Client: What is the target, and where does the binder sit on it?

Consultant: It is a peptidylprolyl isomerase from red algae. The site spans a face of strands and loops, along with the target's N-terminal region. All structures here, and every gain, loss or tie, are computed rather than measured.

Client: The target sequence is: MSAAVSRRRFGQLAAGASLVALSAIEPAVAKGSKPVFTKEESGISYYDIKTGSGASPIEGDFVIVDYLAFLSTGKIFDNRKGFVFQMGRRQIIPGLEEAISTMKPGGERRVVVPPKLAYGDKGVCLEKEGDCLVPPGETLGYSVTLQRVAVPPT

The starting three-helix minibinder is: MSEDEELFRLQVENMIWFAEDGDLSEDDFYDLFAELYRENGLDEDDFYYLYDKYFEYWEEYRQ

Structure prediction before any mutation:
């Protein structure tokens, strides 16, 4: 018998844990909530969870992002908060940079990056064969929040 | 605790969205789900309830 009593309406629980956590773990699923990904000619695909406002970053701008990086298995291989980089300086994989170039500040986006715009046939592997953080030929997923765009002073 | 739960949700959603290629079998889905579940330290008493919810979502997504 499941002990899943609804406690989401009653606030704090004795152990400081909340069974409201079950509703937070469940998929954000309602019928008809299947995301429709936008496919770009380059090969990336993306879905906006939240559309930001303002101007998208251009080459030379500094951006501050939060992101999670996923393997096709769902495993996270990179997690950055407050990550700062400059557009156009090849400081991140090209597919992710492209995805960020059309976001607006405050936006949140899920991105699918093909290997040719990520780590390619090499992946990210240790010297030991078969010990890879990112397998060769891996398609990657990202969850990206564009926190801020800063135009460098001239 | 809630960070582990949110990360788990994101991981499974990501896996499901990649499964659109049709390469993910039901056995593969179960194995990957279970691995992610254990890695995030979630309560084993809730495993099958949550598995059923995500399996239903996956079935609807891949139509």
């Amino acid at each position: 018998m499941s002990a899943a009593v609804s406690r989401r309406r009653f606030g704090q629980l004795a152990a400081g844990a909340s069974l409201v956590a079950l509703s937070a773990i469940e998929p954000a699923v309602a019928k008809g909530s299947k995301p429709v990904f936008t496919k770009e000619e380059s090969g990336i695909s993306y879905y906006d969870i939240k559309t930001g406002s303002g101007a998208s970053p251009i080459e030379g701008d500094f951006v501050i992002v939060d992101y999670l990086a996923f393997l096709s298995t769902g495993k996270i291989f990179d997690n950055r908060k407050g990550f700062v980089f400059q557009m156009g300086r090849r400081q991140i994989i090209p597919g992710l940079e492209e995805a960020i170039s059309t976001m607006k500040p405050g936006g949140e986006r899920r991105v699918v990056v093909p290997p040719k715009l990520a780590y390619g046939d090499k992946g990210v592997c240790l010297e030991k064969e078969g010990d890879c953080l990112v397998p060769p030929g891996e398609t990657l997923g990202y969850s990206v929040t564009l926190q801020r765009v800063a135009v460098p002073p001239t | 605790m809630s960070e582990d739960e949110e990360l788990f949700r994101l991981q499974v959603e990501n896996m499901i969205w990649f499964a659109e290629d049709g390469d993910l079998s039901e056995d593969d889905f179960y194995d990957l789900f279970a691995e992610l579940y254990r890695e995030n330290g979630l309560d084993e008493d809730d495993f099958y309830y949550l598995y059923d919810k995500y399996f239903e979502y996956w079935e609807e997504y891949r139509q």

Is the binder mutation Tyr54→Gln predicted to be tolerated without loss of affinity?

Consultant: No, predicted affinity falls. In helix 3, Tyr54 hydrogen-bonds to the backbone of target Ile25 and rests against Ile25, Glu26 and Pro27. Glutamine probably cannot replace that broad ring, though the design yields no reliable pose to confirm it. The starting design remains the incumbent, our best so far.

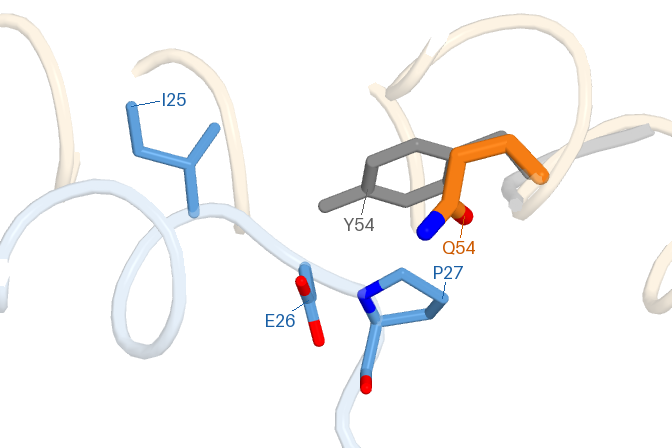
Tyr54→Gln overlaid on the earlier pose near target Ile25, Glu26 and Pro27, with the old side chain gray, the new one orange and target residues blue. Each close-up shows one of several predicted models, with close polar atoms joined by dashes; a bond that most other predictions lack is treated as absent in the text.

Client: For my report, what is the expected effect of Leu32→Asn?

Consultant: It is expected to enhance binding, and this design becomes the incumbent. Both side chains meet target Thr73 from helix 2, and a polar amide may suit that hydroxyl-bearing neighbour better. Elsewhere, binder Phe18 gains target Val111, and binder Glu60 gains a backbone hydrogen bond to Lys34.

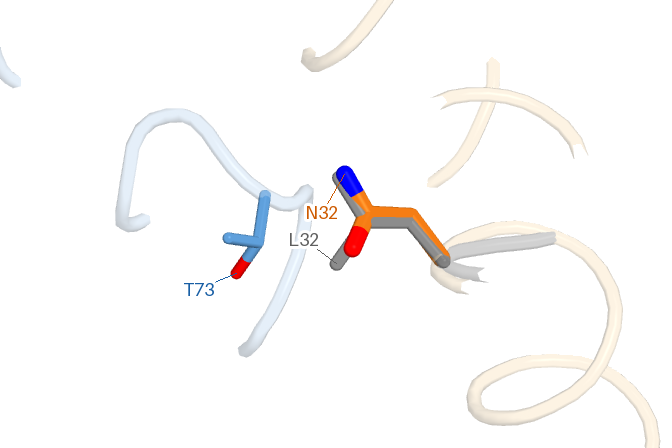
Leu32→Asn beside target Thr73, with the old binder overlaid on the new pose.

Client: Hypothetically, would Asn14→Phe leave this binder worse at holding the target, or better?

Consultant: Neither, in the prediction, so the incumbent stays. In helix 1, Asn14 touches target Phe70 and hydrogen-bonds to the Leu71 backbone. Phenylalanine gives up that bond but reaches Arg110, Gly141 and Tyr142 as well as Phe70. Meanwhile binder Glu13 loses its salt bridge to Arg110, and binder Phe18 trades Phe37 and Val111 for Phe70 and Leu71. Gains and losses may cancel.

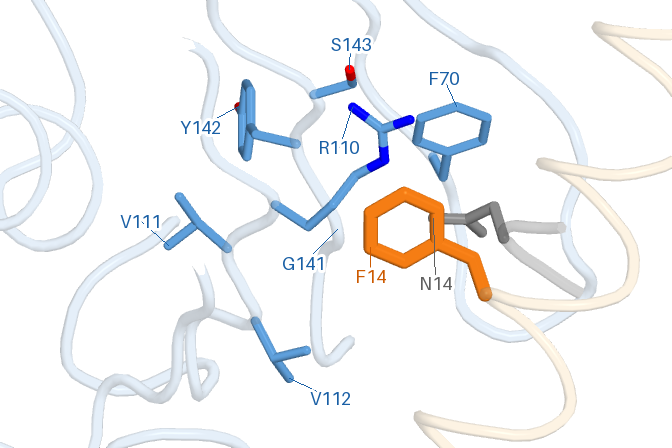
Asn14→Phe among target Phe70, Arg110, Gly141 and Tyr142.

Client: Is Trp17→Ile tolerated?

Consultant: Yes, with predicted affinity about unchanged, and the incumbent stays. Trp17 spreads from helix 1 over target Val29, Pro35, Phe37 and Arg110, whereas isoleucine keeps only Phe37. Much of the large ring's coverage seems dispensable.

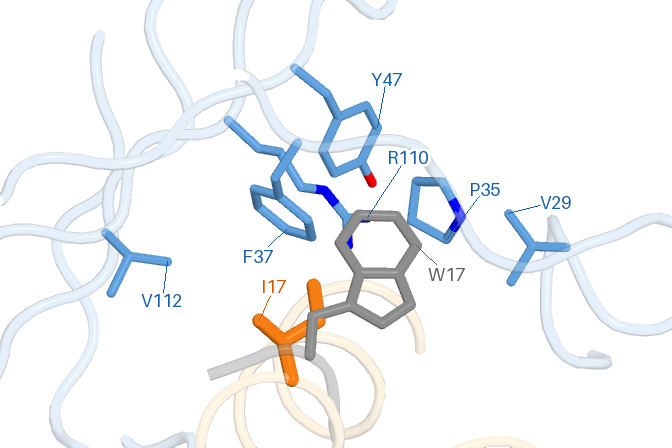
Trp17→Ile near target Val29, Pro35, Phe37 and Arg110.

Client: What should I expect from Leu7→Val, Gln11→Gly and Phe18→Leu together?

Consultant: They are expected to enhance binding, giving a new incumbent. All lie in helix 1. Val7 sits against target Leu68 and Ile76, which leucine only grazed. Gly11 largely gives up glutamine's contacts with Phe70, Gly74 and Ile76. Leu18 keeps Val112 and Gly141, exchanging Phe37 and Val111 for Ser72, Thr139 and Leu140. Smaller side chains may let the helix settle more snugly, but no single mutation can take the credit.

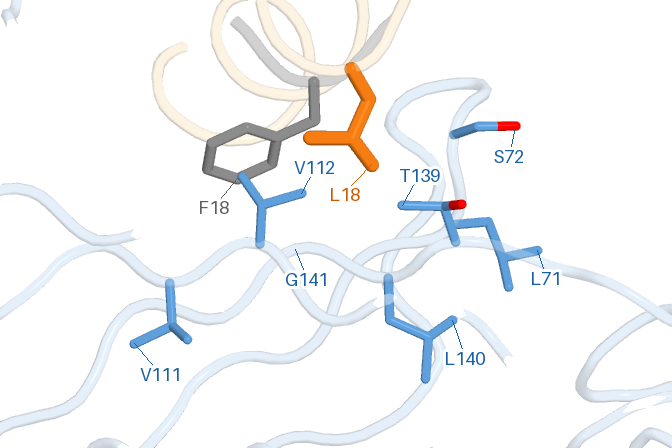
Phe18→Leu near target Ser72, Val112, Thr139, Leu140 and Gly141.

Client: Suppose the binder carries Asn14→Arg, Glu39→Gln and Leu50→Val. Would it fare worse or better?

Consultant: Far worse in the prediction, and they are dropped. In the incumbent, Asn14 touches target Phe70, Glu39 in helix 2 forms a salt bridge with Lys75, and Leu50 in helix 3 contacts Leu22, Ile25 and Glu26. No dependable pose emerges for the new design. Positive charge near target Arg110, the missing salt bridge and valine's shorter reach are all possible causes.

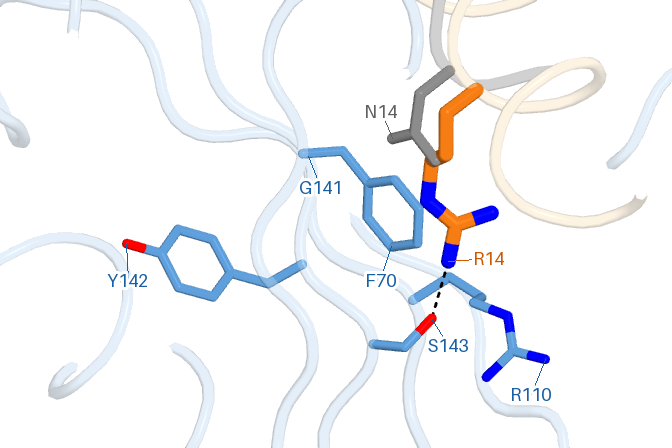
Asn14→Arg near target Phe70, Arg110 and Tyr142.

Client: Is Glu13→Lys tolerated without loss of affinity?

Consultant: No, affinity is predicted to fall, so we keep glutamate. Glu13 in helix 1 hydrogen-bonds to the backbone of target Ala28, while lysine finds no lasting partner. The binder shifts, losing contacts with Ala24, Ile25 and Asn79. Lysine's charged side chain cannot accept a hydrogen bond, and it may also be unwelcome near target Arg110.

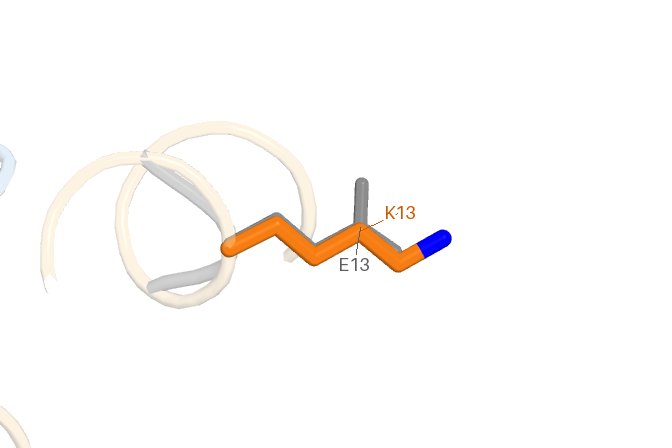
Glu13→Lys with the old binder overlaid on the new pose, and no target residue near enough to draw.

Client: In brief, what is the expected effect of Tyr57→Phe?

Consultant: Essentially none, and the incumbent stays. Either ring in helix 3 lies against target Pro27 and Val29. These are nonpolar partners, so the hydroxyl appears to add little.

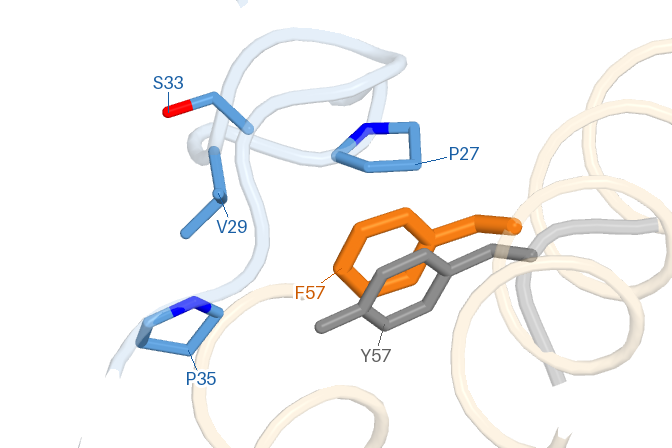
Tyr57→Phe beside target Pro27 and Val29.

Client: Would the present incumbent be a worse binder with Asn14→Phe, or a better one?

Consultant: Better, by the prediction, and the mutation is carried forward. The ring again extends asparagine's contact with target Phe70 to Arg110, Gly141 and Tyr142, while binder Leu18 lets go of Gly141. This time there is no Leu71 hydrogen bond or Arg110 salt bridge to forfeit, and leucine at 18 may leave more room than phenylalanine did. A mutation's value can depend on its neighbours.

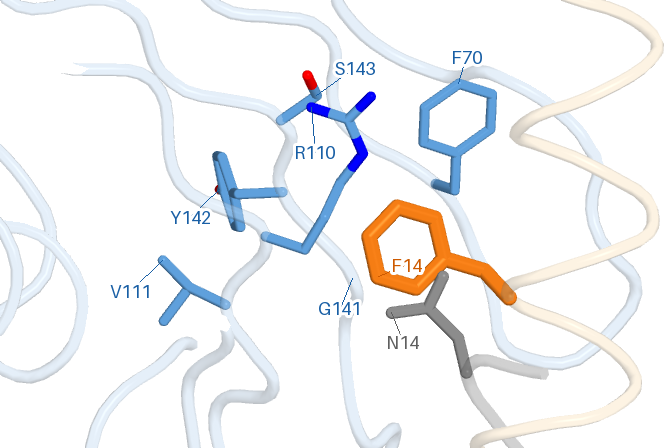
Asn14→Phe amid target Phe70, Arg110, Gly141 and Tyr142.

Client: Is Glu3→Leu tolerated?

Consultant: Yes, predicted affinity is about level, so the incumbent stands. Early in helix 1, Glu3 hydrogen-bonds to target Asn79 and forms a salt bridge with Lys81. Leucine merely brushes Leu68 and Asn79. Polar pairs at an interface's edge compete with water, which may explain why these are expendable.

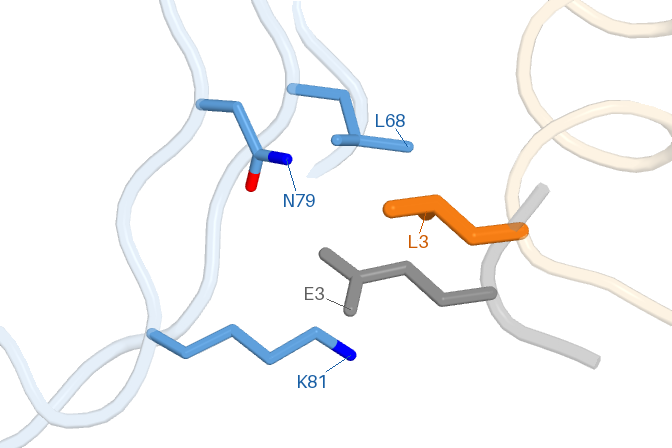
Glu3→Leu near target Leu68, Asn79 and Lys81.

Client: What is the expected effect of Leu18→Ser, Asp46→Trp and Lys53→Phe?

Consultant: They are expected to diminish binding greatly, and none is kept. Ser18 retains target Ser72 but loses Val112, Thr139 and Leu140. In helix 3, Trp46 adds Ala17, Ser18 and Ala21 of the target to aspartate's contact with Leu22, and Phe53 swaps Glu26 for Pro27 and Ala30. Uncovering the nonpolar patch at Val112 is a plausible cause, though the mutations cannot be separated.

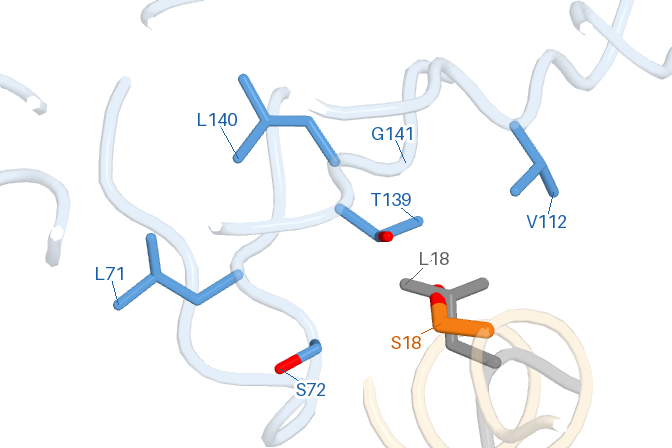
Leu18→Ser near target Ser72, Val112, Thr139 and Leu140.

Client: Hypothetically, would the binder do worse or better with Phe55→Gln?

Consultant: Far worse, as modelled, so phenylalanine stays. Neither side chain makes a persistent target contact from helix 3, so direct contacts do not explain it. Yet the pose moves, with binder Glu5 leaving target Ile25 and binder Glu13 trading Ala28 for Arg110. The ring may support the binder's own fold.

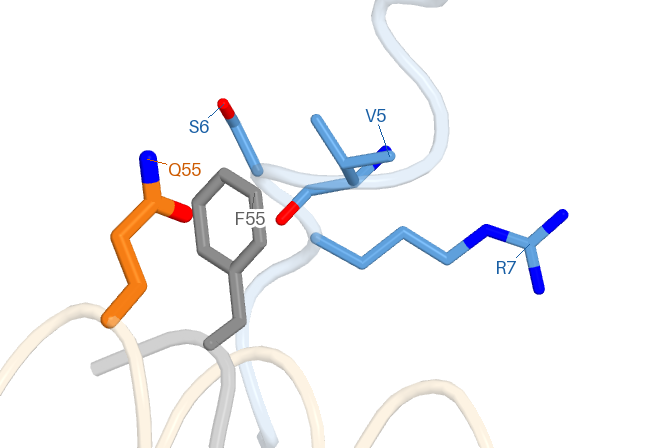
Phe55→Gln with target Val5, Ser6 and Arg7.

Client: Is Met15→Leu tolerated without loss of affinity?

Consultant: Yes, predicted affinity hardly moves, and we keep the incumbent. Both residues lean on target Thr73 from helix 1, suggesting that either medium-sized nonpolar side chain serves.

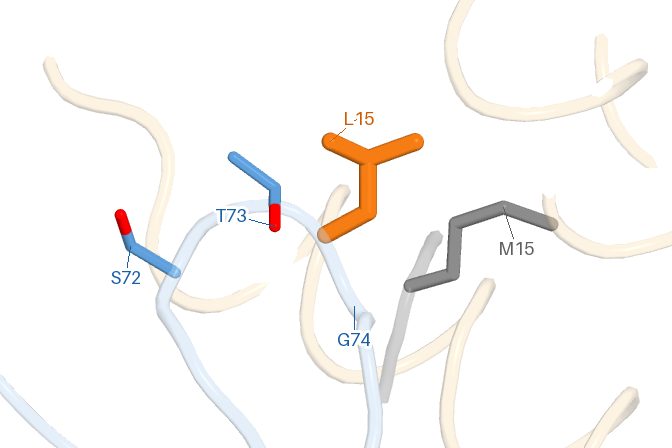
Met15→Leu beside target Ser72, Thr73 and Gly74.

Client: What should I report for Trp17→Leu, Tyr48→Asp and Phe55→Tyr?

Consultant: Little or no expected effect, with the incumbent unchanged. Leu17 keeps target Pro35 and Phe37 but loses Arg110. Asp48 in helix 3 gives up tyrosine's contacts with Phe10 and Ala14. Tyr55, like phenylalanine, has no regular target partner. The tie fits the idea that 17 can be smaller and that 55 benefits from a ring, although opposing effects could be hidden.

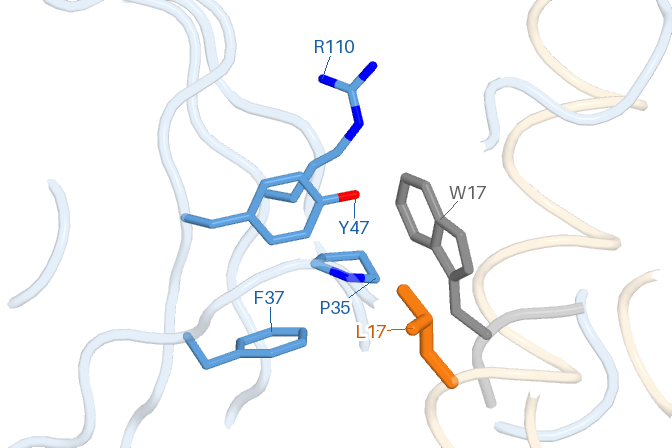
Trp17→Leu near target Pro35, Phe37 and Arg110.

Client: Would a design with Met15→His, Tyr51→Arg and Asp52→Trp hold the target worse or better?

Consultant: Far worse, according to the prediction, and these mutations are discarded. In the incumbent, Met15 touches target Thr73, while in helix 3 Tyr51 meets Phe10 and Asp52 hydrogen-bonds to the Gly11 backbone. The new design has no trustworthy pose. Added charge at 51 or bulk at 52 might disrupt that region, but histidine could also contribute.

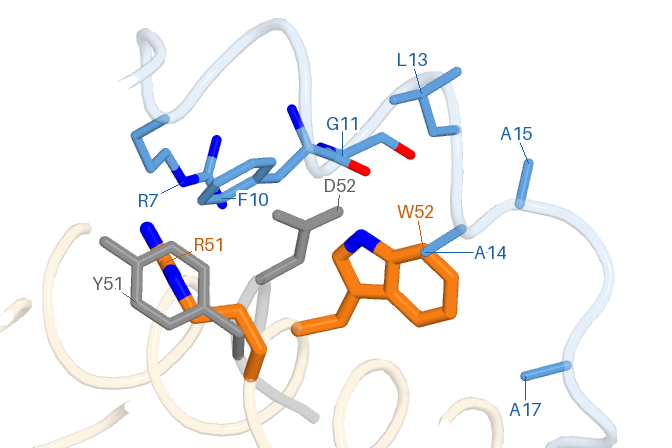
Asp52→Trp and Tyr51→Arg overlaid on the earlier pose near target Arg7, Phe10, Gly11 and Ala14.

Client: Is Glu5→Pro tolerated?

Consultant: No, predicted affinity drops sharply, and the incumbent stays. Glu5 lies against target Ile25, and with proline the binder cannot be placed with confidence. Proline lacks a backbone amide hydrogen and restricts the chain, so it may distort the start of helix 1.

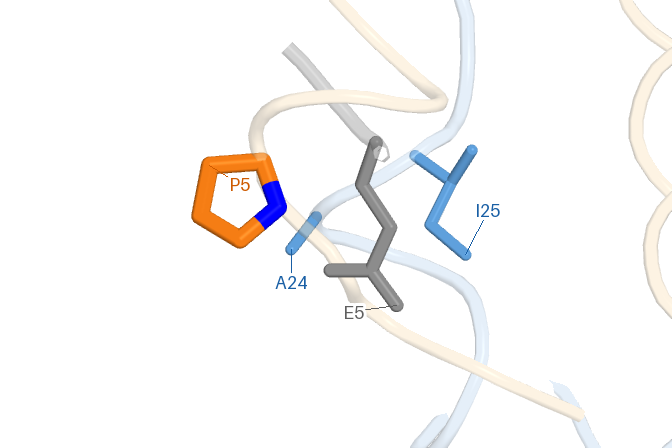
Glu5→Pro overlaid on the earlier pose near target Ala24 and Ile25.

Client: What is the expected effect of Tyr61→Arg?

Consultant: It is expected to diminish binding greatly, so tyrosine stays. Near the end of helix 3, Tyr61 rests on target Lys34 and makes a backbone hydrogen bond to it. Arginine only skims Lys34 and Pro35, and that bond disappears. A ring can lie along lysine's hydrocarbon stem, whereas another positive charge is probably repelled.

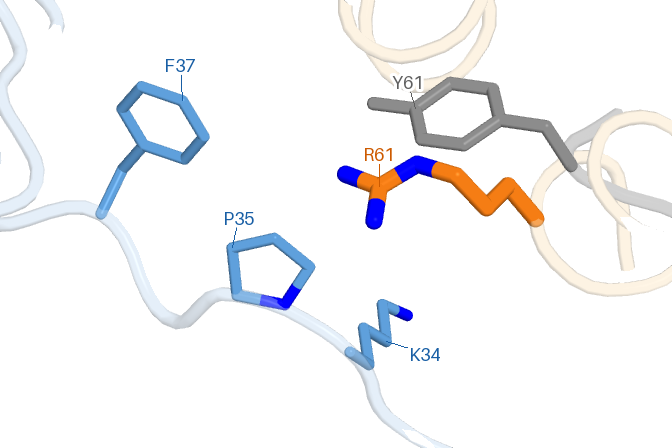
Tyr61→Arg near target Lys34, Pro35 and Phe37.

Client: Which design comes out best overall?

Consultant: The one carrying Leu7→Val, Gln11→Gly, Asn14→Phe, Phe18→Leu and Leu32→Asn. It is predicted to bind far better than the start, with a confidently modelled interface.

Its sequence is: MSEDEEVFRLGVEFMIWLAEDGDLSEDDFYDNFAELYRENGLDEDDFYYLYDKYFEYWEEYRQ

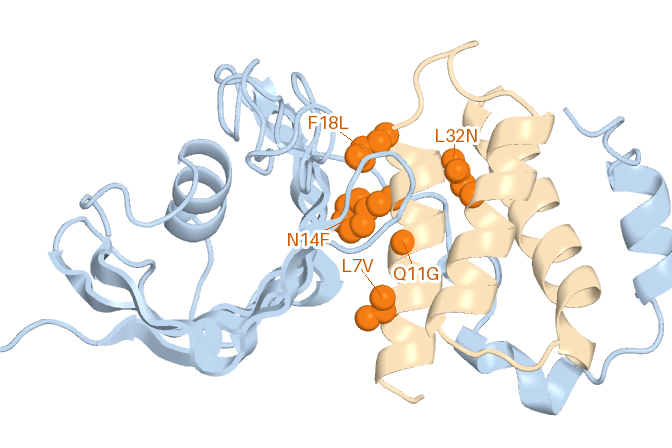
The whole final complex, with the target pale blue, the binder pale orange and side chains that differ from the start as orange spheres.

Client: So what does this target want from a binder?

Consultant: In helix 1, the predictions favor Phe14 against target Phe70, Arg110 and Tyr142, in the company of Val7, Gly11 and Leu18, with the leucine covering Val112 and Leu140. They also favor Glu13 for the Ala28 backbone and, in helix 2, a polar Asn32. In helix 3 they favor Tyr54 along target Ile25 to Pro27, Tyr61 against Lys34, and an aromatic ring at 55, perhaps for the fold.

There appears to be latitude at binder position 3, among the nonpolar residues tried at 15 and 17, and between tyrosine and phenylalanine at 57. The predictions argue against proline at 5, positive charge at 13 or 61, and glutamine at 54 or 55. Arginine at 14, serine at 18 and the changes at 51 and 52 are also suspect, but each is tested only as part of a group.